# Mutating a minibinder against a DUF306 domain-containing protein

The starting design was a 64-residue minibinder that laid its third helix across strands and loops of the target, a DUF306 domain-containing protein.

Target sequence: MHPILGTWDVSLKTPIGTLRATYVFDDVSGALTGTASTASETVALAALVCDGPRVTWRQSVTRPMRLNLDFDVVVDGATLTGHSRAGRLPRTAVTGTRRDQASGDTRC

Starting binder: SRKELIREGVRIVLAARGATDEEMMEAIKEIKKIVPDSPELFGWFVFALYATNFLGMTFEPKNQ

Here is the predicted structure of the unmutated complex.
């Protein structure tokens, strides 16, 4: 049971304000998968790698201009902390909390 | 002033939510006009545009 499994509310602090994102990590047949979740779509995370509690992934946008967004975080219980880097910009501080998933008593 | 430039850049980012590709290009052009001599601020505003329009993020502007 990887510590990053579940739904996470993540904040990126930038000089112009705070960006907030929702990420969902799931175990599909023994493989860790990650998606960025919105009200209208989900997008798969690329280059998802776990090294114990440390997790890294990438999101990329190619148009109108290319942007790579890399995350490098450490999970500790219901929190994650770390940094992200968007293109050549300085790193941003990343924090996140695991969303309480219906008290863990979910049924199909 | 810097506060005014940030305020105007934030306005452009927030107004562009749900933008088409063409509207995204226009927003980027407007941001470049506001911060022609600050690659860092330009980069942060463009990042916020991409985050809100392509990455499913929400943006809470920094108050002064």
């Amino acid at each position: 049971m990887h510590p990053i499994l579940g739904t996470w509310d993540v904040s990126l602090k930038t000089p112009i304000g705070t960006l907030r994102a929702t990420y969902v990590f799931d175990d599909v047949s023994g493989a860790l998968t990650g998606t960025a979740s919105t009200a209208s779509e989900t997008v798969a995370l690329a280059a998802l790698v776990c090294d114990g509690p440390r997790v890294t992934w990438r999101q990329s946008v190619t148009r109108p201009m290319r942007l790579n967004l890399d995350f490098d975080v450490v999970v500790d219980g219901a929190t994650l902390t770390g940094h992200s880097r968007a293109g050549r910009l300085p790193r941003t501080a990343v924090t996140g909390t695991r969303r309480d998933q219906a008290s863990g008593d979910t049924r199909c | 002033s810097r506060k005014e430039l940030i305020r105007e850049g934030v306005r452009i980012v927030l107004a562009a939510r749900g933008a088409t590709d063409e509207e995204m290009m226009e927003a980027i052009k407007e941001i470049k006009k506001i911060v022609p001599d600050s690659p860092e601020l330009f980069g942060w505003f463009v990042f916020a545009l991409y985050a809100t329009n392509f990455l499913g993020m929400t943006f809470e502007p920094k108050n002064q």

From that helix, binder W44 reached target T14, P15, I16, L89, P90 and T92, while binder F47 sat among the target's leucines. Binder Y50 and F54 leaned on the loop around target P64. A short binder strand made backbone hydrogen bonds with target T18 and R20, and binder E60 formed a salt bridge with that arginine.

All structures and binding outcomes here were computed, and none was measured. Each mutant was made from the incumbent, the best design up to that point, and every mutation was in the binder.

## 1. Positions 47 and 51

The first mutant combined F to W at position 47 with A to I at position 51. It was predicted to hurt binding badly. The larger ring left target L12 and L19 and reached N68 and L89, while binder I51 stayed on target L19. Enlarging two neighbours on one helix face may have crowded this patch.

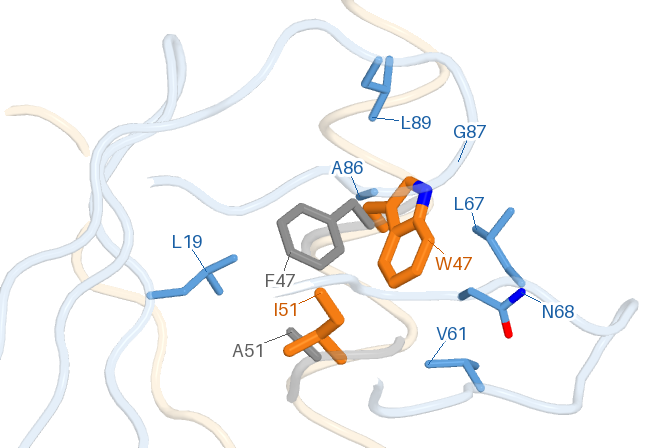
F to W at position 47 and A to I at position 51, with old side chains gray, new ones orange, and target residues including L19, L67 and L89 blue. Only one of the repeated predictions is pictured each time, with dashes for its possible hydrogen bonds; the discussion ignores those that don't recur across predictions.

## 2. Positions 40 and 45

The mutant with E to D at position 40 and F to K at position 45 was modelled to engage the target far less strongly than the incumbent. Binder residue 40 lost its faint contact with target L89 and P90. Binder K45 still met target I16, but a charged side chain probably suited that nonpolar partner poorly.

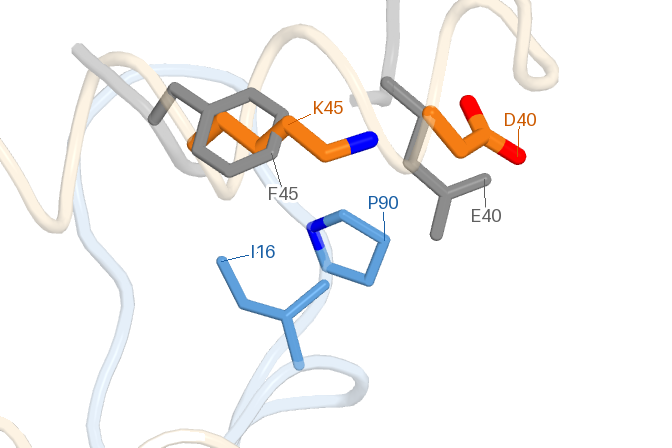
F to K at position 45 and E to D at position 40, with target I16 and P90.

## 3. Positions 54 and 56

Changing F to Y at position 54 and G to P at position 56 seemed to help predicted binding, and this mutant became the incumbent. The loop glycine had only brushed the target, whereas proline rested against target A36, T38, E41 and V43. Binder Y54 kept target V61 and P64 but lost R63. Proline may have added surface while stiffening the loop, although neither mutation was tested alone.

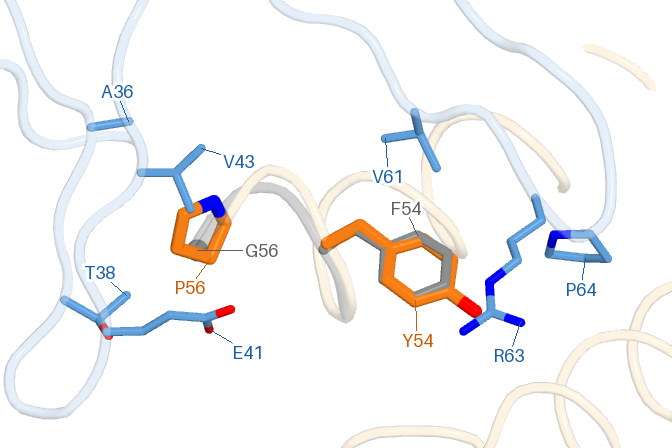
F to Y at position 54 and G to P at position 56, with target T38, E41, V61 and P64.

## 4. Positions 44 and 55

With W to V at position 44 and L to N at position 55, the binder was expected to grip far more loosely than the incumbent. It could not be placed reliably on the target, so its new contacts were unknown. Valine was probably too small to replace a tryptophan that had spanned the target's P15 and P90 loops.

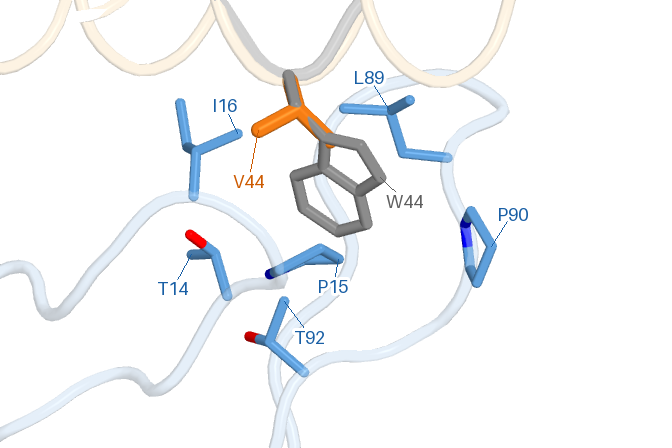
W to V at position 44, laid onto the incumbent's pose, with target P15, I16, L89 and P90.

## 5. Positions 60 and 61

Given E to H at position 60 and P to L at position 61, predicted binding fell far short of the incumbent's. Histidine kept the backbone hydrogen bond to target T18 but lost the salt bridge to R20. Binder residue 61 remained marginal, yet its neighbour K62 lost a backbone bond to target I16. Both the missing charge and a looser strand may have contributed.

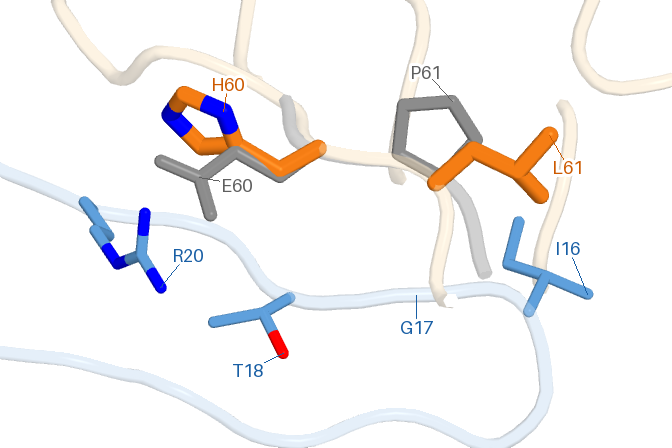
E to H at position 60 and P to L at position 61, with target I16, T18 and R20.

## 6. Positions 44, 56 and 59

What W to V at position 44, P to W at position 56 and F to A at position 59 did to computed binding was weaken it severely. No dependable model of the complex emerged. Binder W44 and F59 had both covered target I16, so shrinking them plausibly exposed it. The effect of tryptophan in the loop could not be separated out.

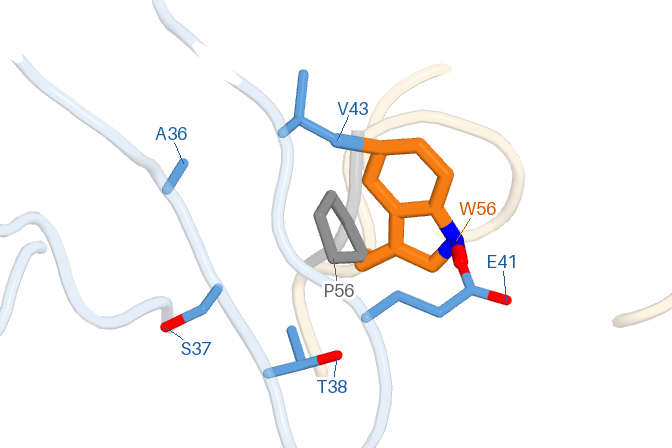
P to W at position 56, with target A36, S37, T38, E41 and V43.

## 7. Positions 41 and 57

Next came L to A at position 41 and M to Q at position 57. The pair was predicted to harm binding greatly, and the binder's placement became uncertain. Binder M57 had lain against target L12, L19 and A21, a nonpolar patch unlikely to satisfy glutamine's amide. Binder L41 had hardly reached the target, though it may have supported the fold.

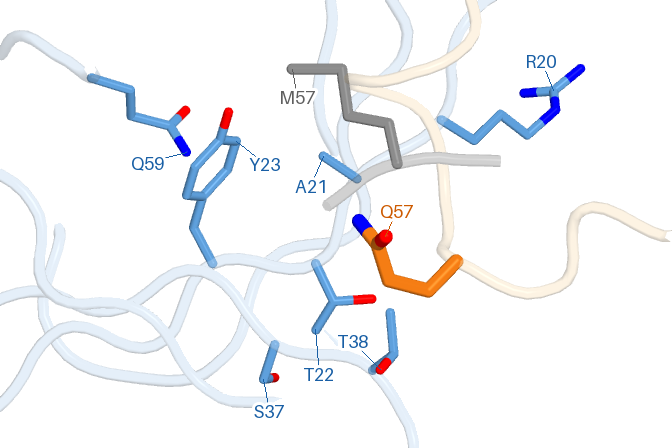
M to Q at position 57, laid onto the incumbent's pose, with target R20, A21, Y23 and Q59.

## 8. Positions 50 and 55

The mutant carrying Y to L at position 50 and L to Q at position 55 was predicted to engage the target more strongly than the incumbent, and replaced it. Binder L50 gave up target V61 and a hydrogen bond to the M65 backbone, but stayed against P64, M65 and L67. Binder Q55 hydrogen-bonded to target Q59 and the S60 backbone. The tyrosine's hydrogen bond therefore appeared dispensable in this pairing.

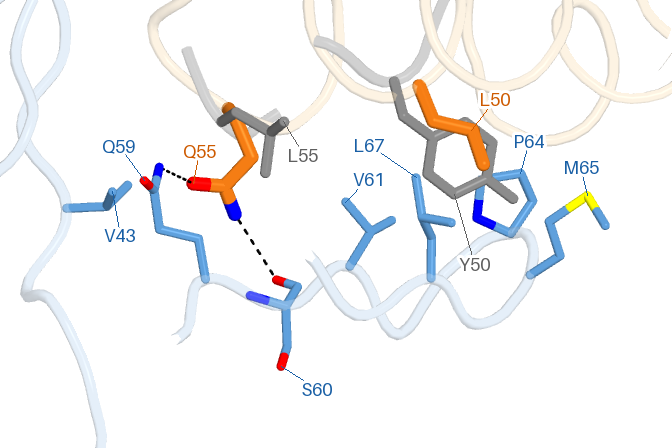
Y to L at position 50 and L to Q at position 55, with target Q59, S60, M65 and L67.

## 9. Positions 44 and 50

Changing W to A at position 44 and L to H at position 50 seemed to do heavy damage to modelled binding. Alanine retained only target P15 and I16, and histidine only target L67. The binder had thus retreated from the target's P90 and P64 loops together, probably sacrificing much nonpolar burial.

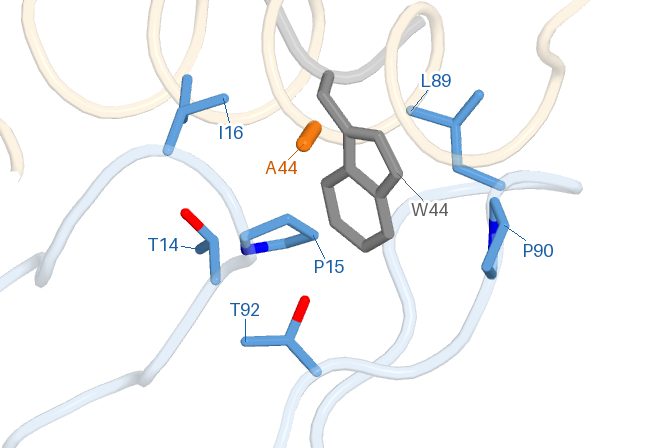
W to A at position 44, with target T14, P15, I16, L89, P90 and T92.

## 10. Positions 44, 50 and 62

Once W to L at position 44, L to M at position 50 and K to D at position 62 were made, the predicted grip was looser than the incumbent's. Binder L44 reached just target P15 and I16, suggesting that hydrophobicity could not make up for reach. Binder M50 traded target P64 for V61, and binder D62 lacked the backbone bond to target I16.

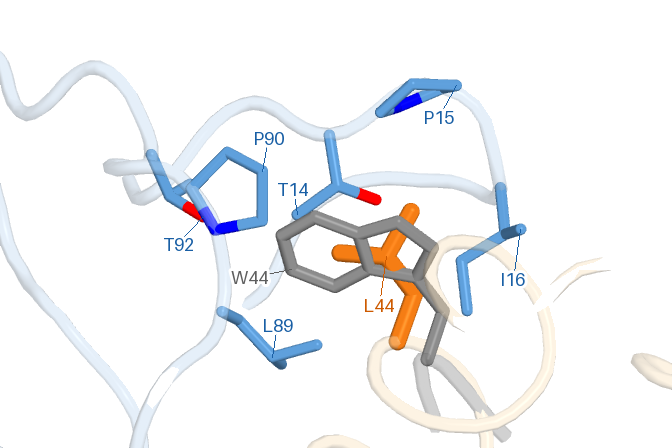
W to L at position 44, with target P15, I16, L89 and P90.

## 11. Positions 10, 54 and 55

Given V to S at position 10, Y to K at position 54 and Q to L at position 55, the mutant was expected to surpass the incumbent in binding, and all three mutations were carried forward. Binder K54 kept target V61 and hydrogen-bonded to the R63 backbone, a setting that may suit lysine's long stem and polar tip. The restored binder L55 lay against target Q59 and V61, and binder M57 regained target L12 and L19. Binder residue 10 only grazed target I16, before and after.

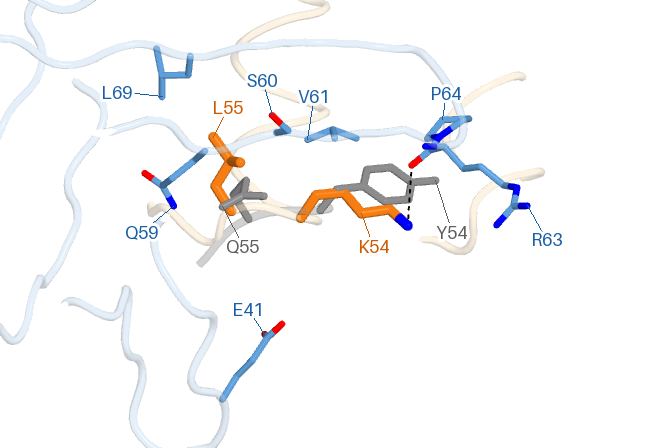
Q to L at position 55 and Y to K at position 54, with target Q59, V61 and R63.

## 12. Positions 40, 44 and 55

The computed effect of E to Y at position 40, W to M at position 44 and L to N at position 55 was to weaken binding. Methionine held target T14, I16 and L89, and tyrosine picked up target P15 and P90, while asparagine lost target V61. Sharing the tryptophan's surface between two residues may have been less effective, though the loop mutation could also have mattered.

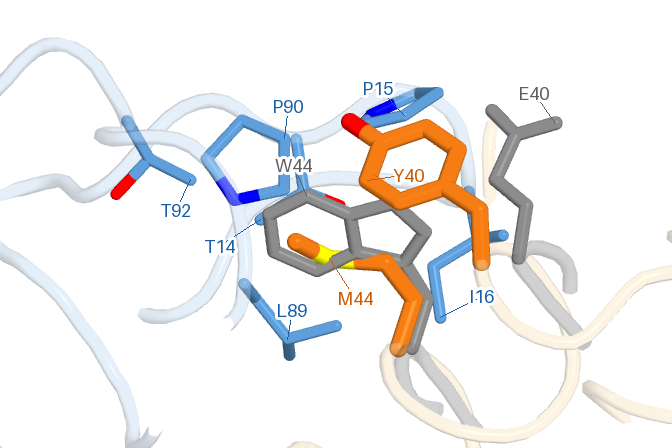
W to M at position 44 and E to Y at position 40, with target T14, P15, L89 and P90.

## 13. Positions 28 and 47

This mutant paired I to M at position 28 with F to L at position 47. Predicted binding hardly changed, and the incumbent stayed. Binder M28 still met target M65. Binder L47 lost target L67 and L69 but kept L19, A86 and L89, suggesting that this patch did not require an aromatic ring.

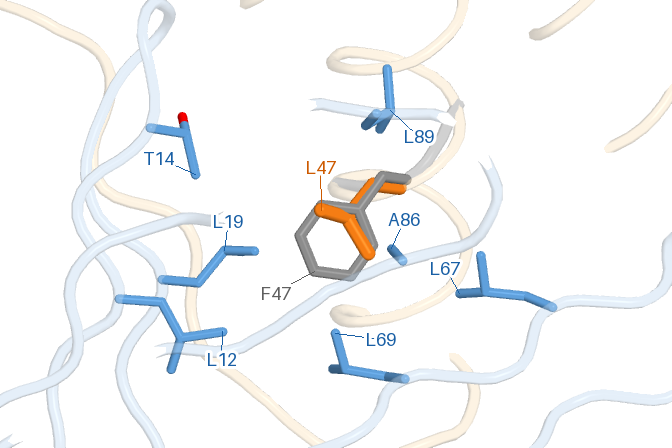
F to L at position 47, with target L19, L67, L69, A86 and L89.

## 14. Positions 45 and 56

The mutant with F to M at position 45 and P to L at position 56 was modelled to engage the target about as strongly as the incumbent, and was not kept. Methionine drew back from target I16, while leucine spread over target A36 to T38 and E41 to V43. Binder L55 lost its backbone bond to target Q59. Gains and losses may have cancelled.

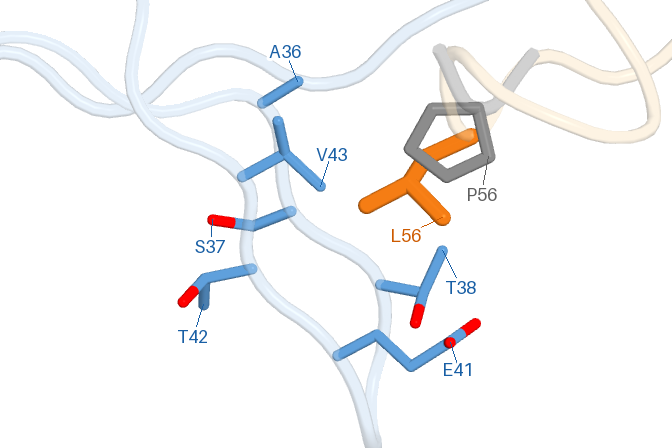
P to L at position 56, with target A36, T38, E41, T42 and V43.

## 15. Positions 28 and 46

Changing I to L at position 28 and V to F at position 46 seemed to do little to predicted binding, so the incumbent remained. Binder residue 28 slipped away from target M65 as the new phenylalanine reached target M65 and L67. One nonpolar contact may simply have replaced another.

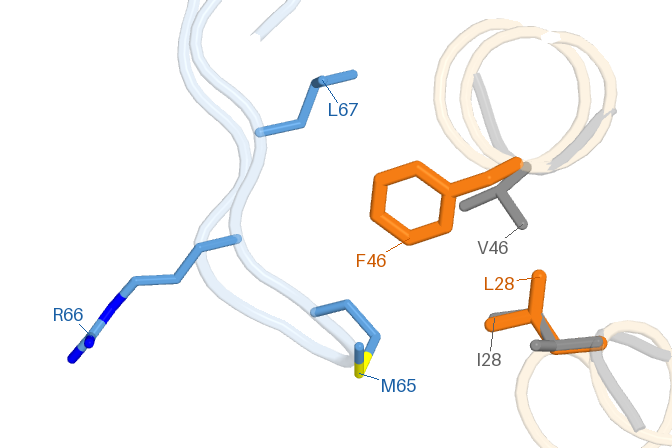
V to F at position 46 and I to L at position 28, with target M65, R66 and L67.

## 16. Positions 25, 55 and 56

With M to Q at position 25, L to S at position 55 and P to V at position 56, the binder was expected to grip about as tightly as the incumbent, which was retained. Glutamine still touched target P64, and valine added target A36, S37 and V43. Serine lost target V61 but preserved the backbone hydrogen bond to Q59, which evidently did not need a large side chain.

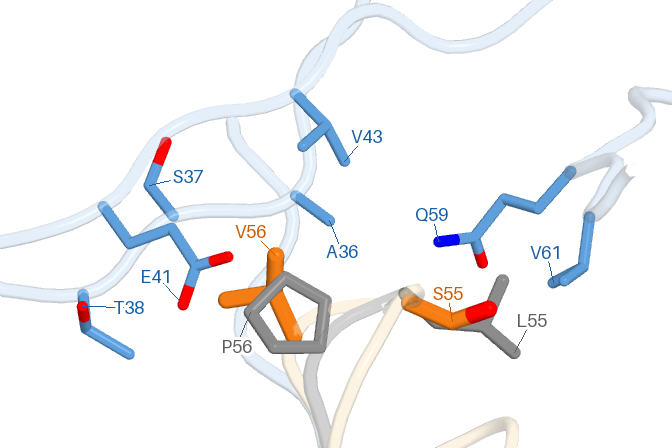
P to V at position 56 and L to S at position 55, with target T38, V43, Q59 and V61.

## 17. Positions 43 and 48

Given G to W at position 43 and A to F at position 48, the mutant was predicted to fall short of the incumbent in binding. Tryptophan reached target M65 and L89, and phenylalanine covered target T14 and I16 to L19. However, binder F59 lost target I16, G17 and L19, suggesting that the added bulk displaced a ring already well seated there.

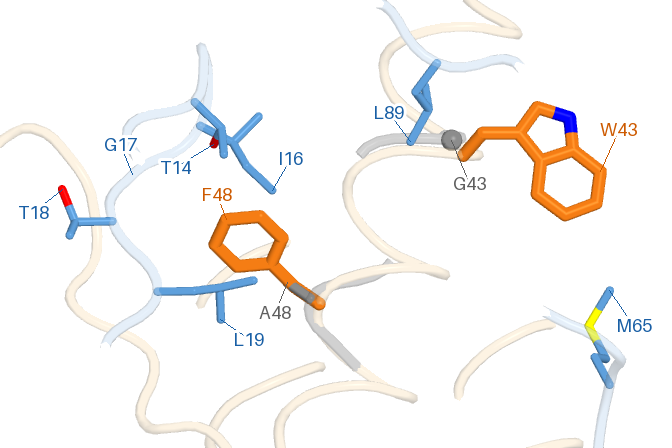
A to F at position 48 and G to W at position 43, with target I16, L19, M65 and L89.

## The resulting design

Mutant 11 was the best overall, with predicted binding far better than the start's. It carried V to S at position 10, Y to L at position 50, F to K at position 54 and G to P at position 56.

Final binder: SRKELIREGSRIVLAARGATDEEMMEAIKEIKKIVPDSPELFGWFVFALLATNKLPMTFEPKNQ

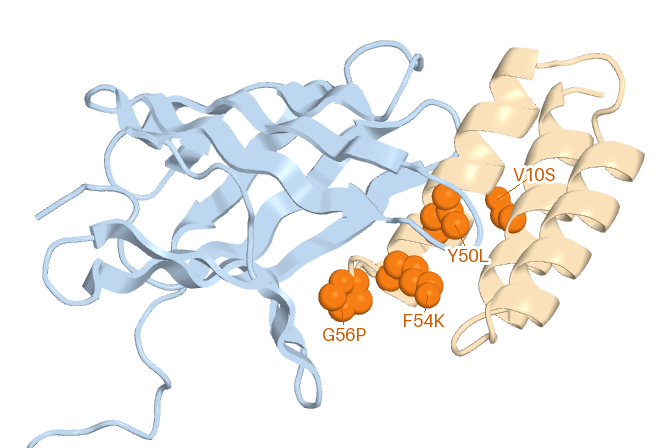
The whole final complex, with the target pale blue, the binder pale orange and side chains that differ from the start as orange spheres.

## What the target wanted

Because mutations always came in groups, preferences at single positions remained inferences. The predictions most consistently favored tryptophan at binder position 44, bridging the target's P15 and P90 loops: every mutant that replaced it fared worse. Around target I16 and L19, they favored nonpolar binder residues of fitting size, namely phenylalanine or methionine at 45, phenylalanine or leucine at 47, methionine at 57, phenylalanine at 59, and small alanines at 48 and 51. Along the binder's strand, they favored intact backbone pairing and an acidic residue at 60 facing target R20.

Near target V61 and P64, the predictions favored binder leucine at 50 and lysine at 54. The adjoining binder loop was more forgiving, accepting leucine, glutamine or serine at 55 and proline, leucine or valine at 56. The changes to avoid, by these predictions, were shrinking binder W44, putting charged or polar groups at 45 or 57, giving up the salt bridge, and adding bulk where the binder already covered target L19.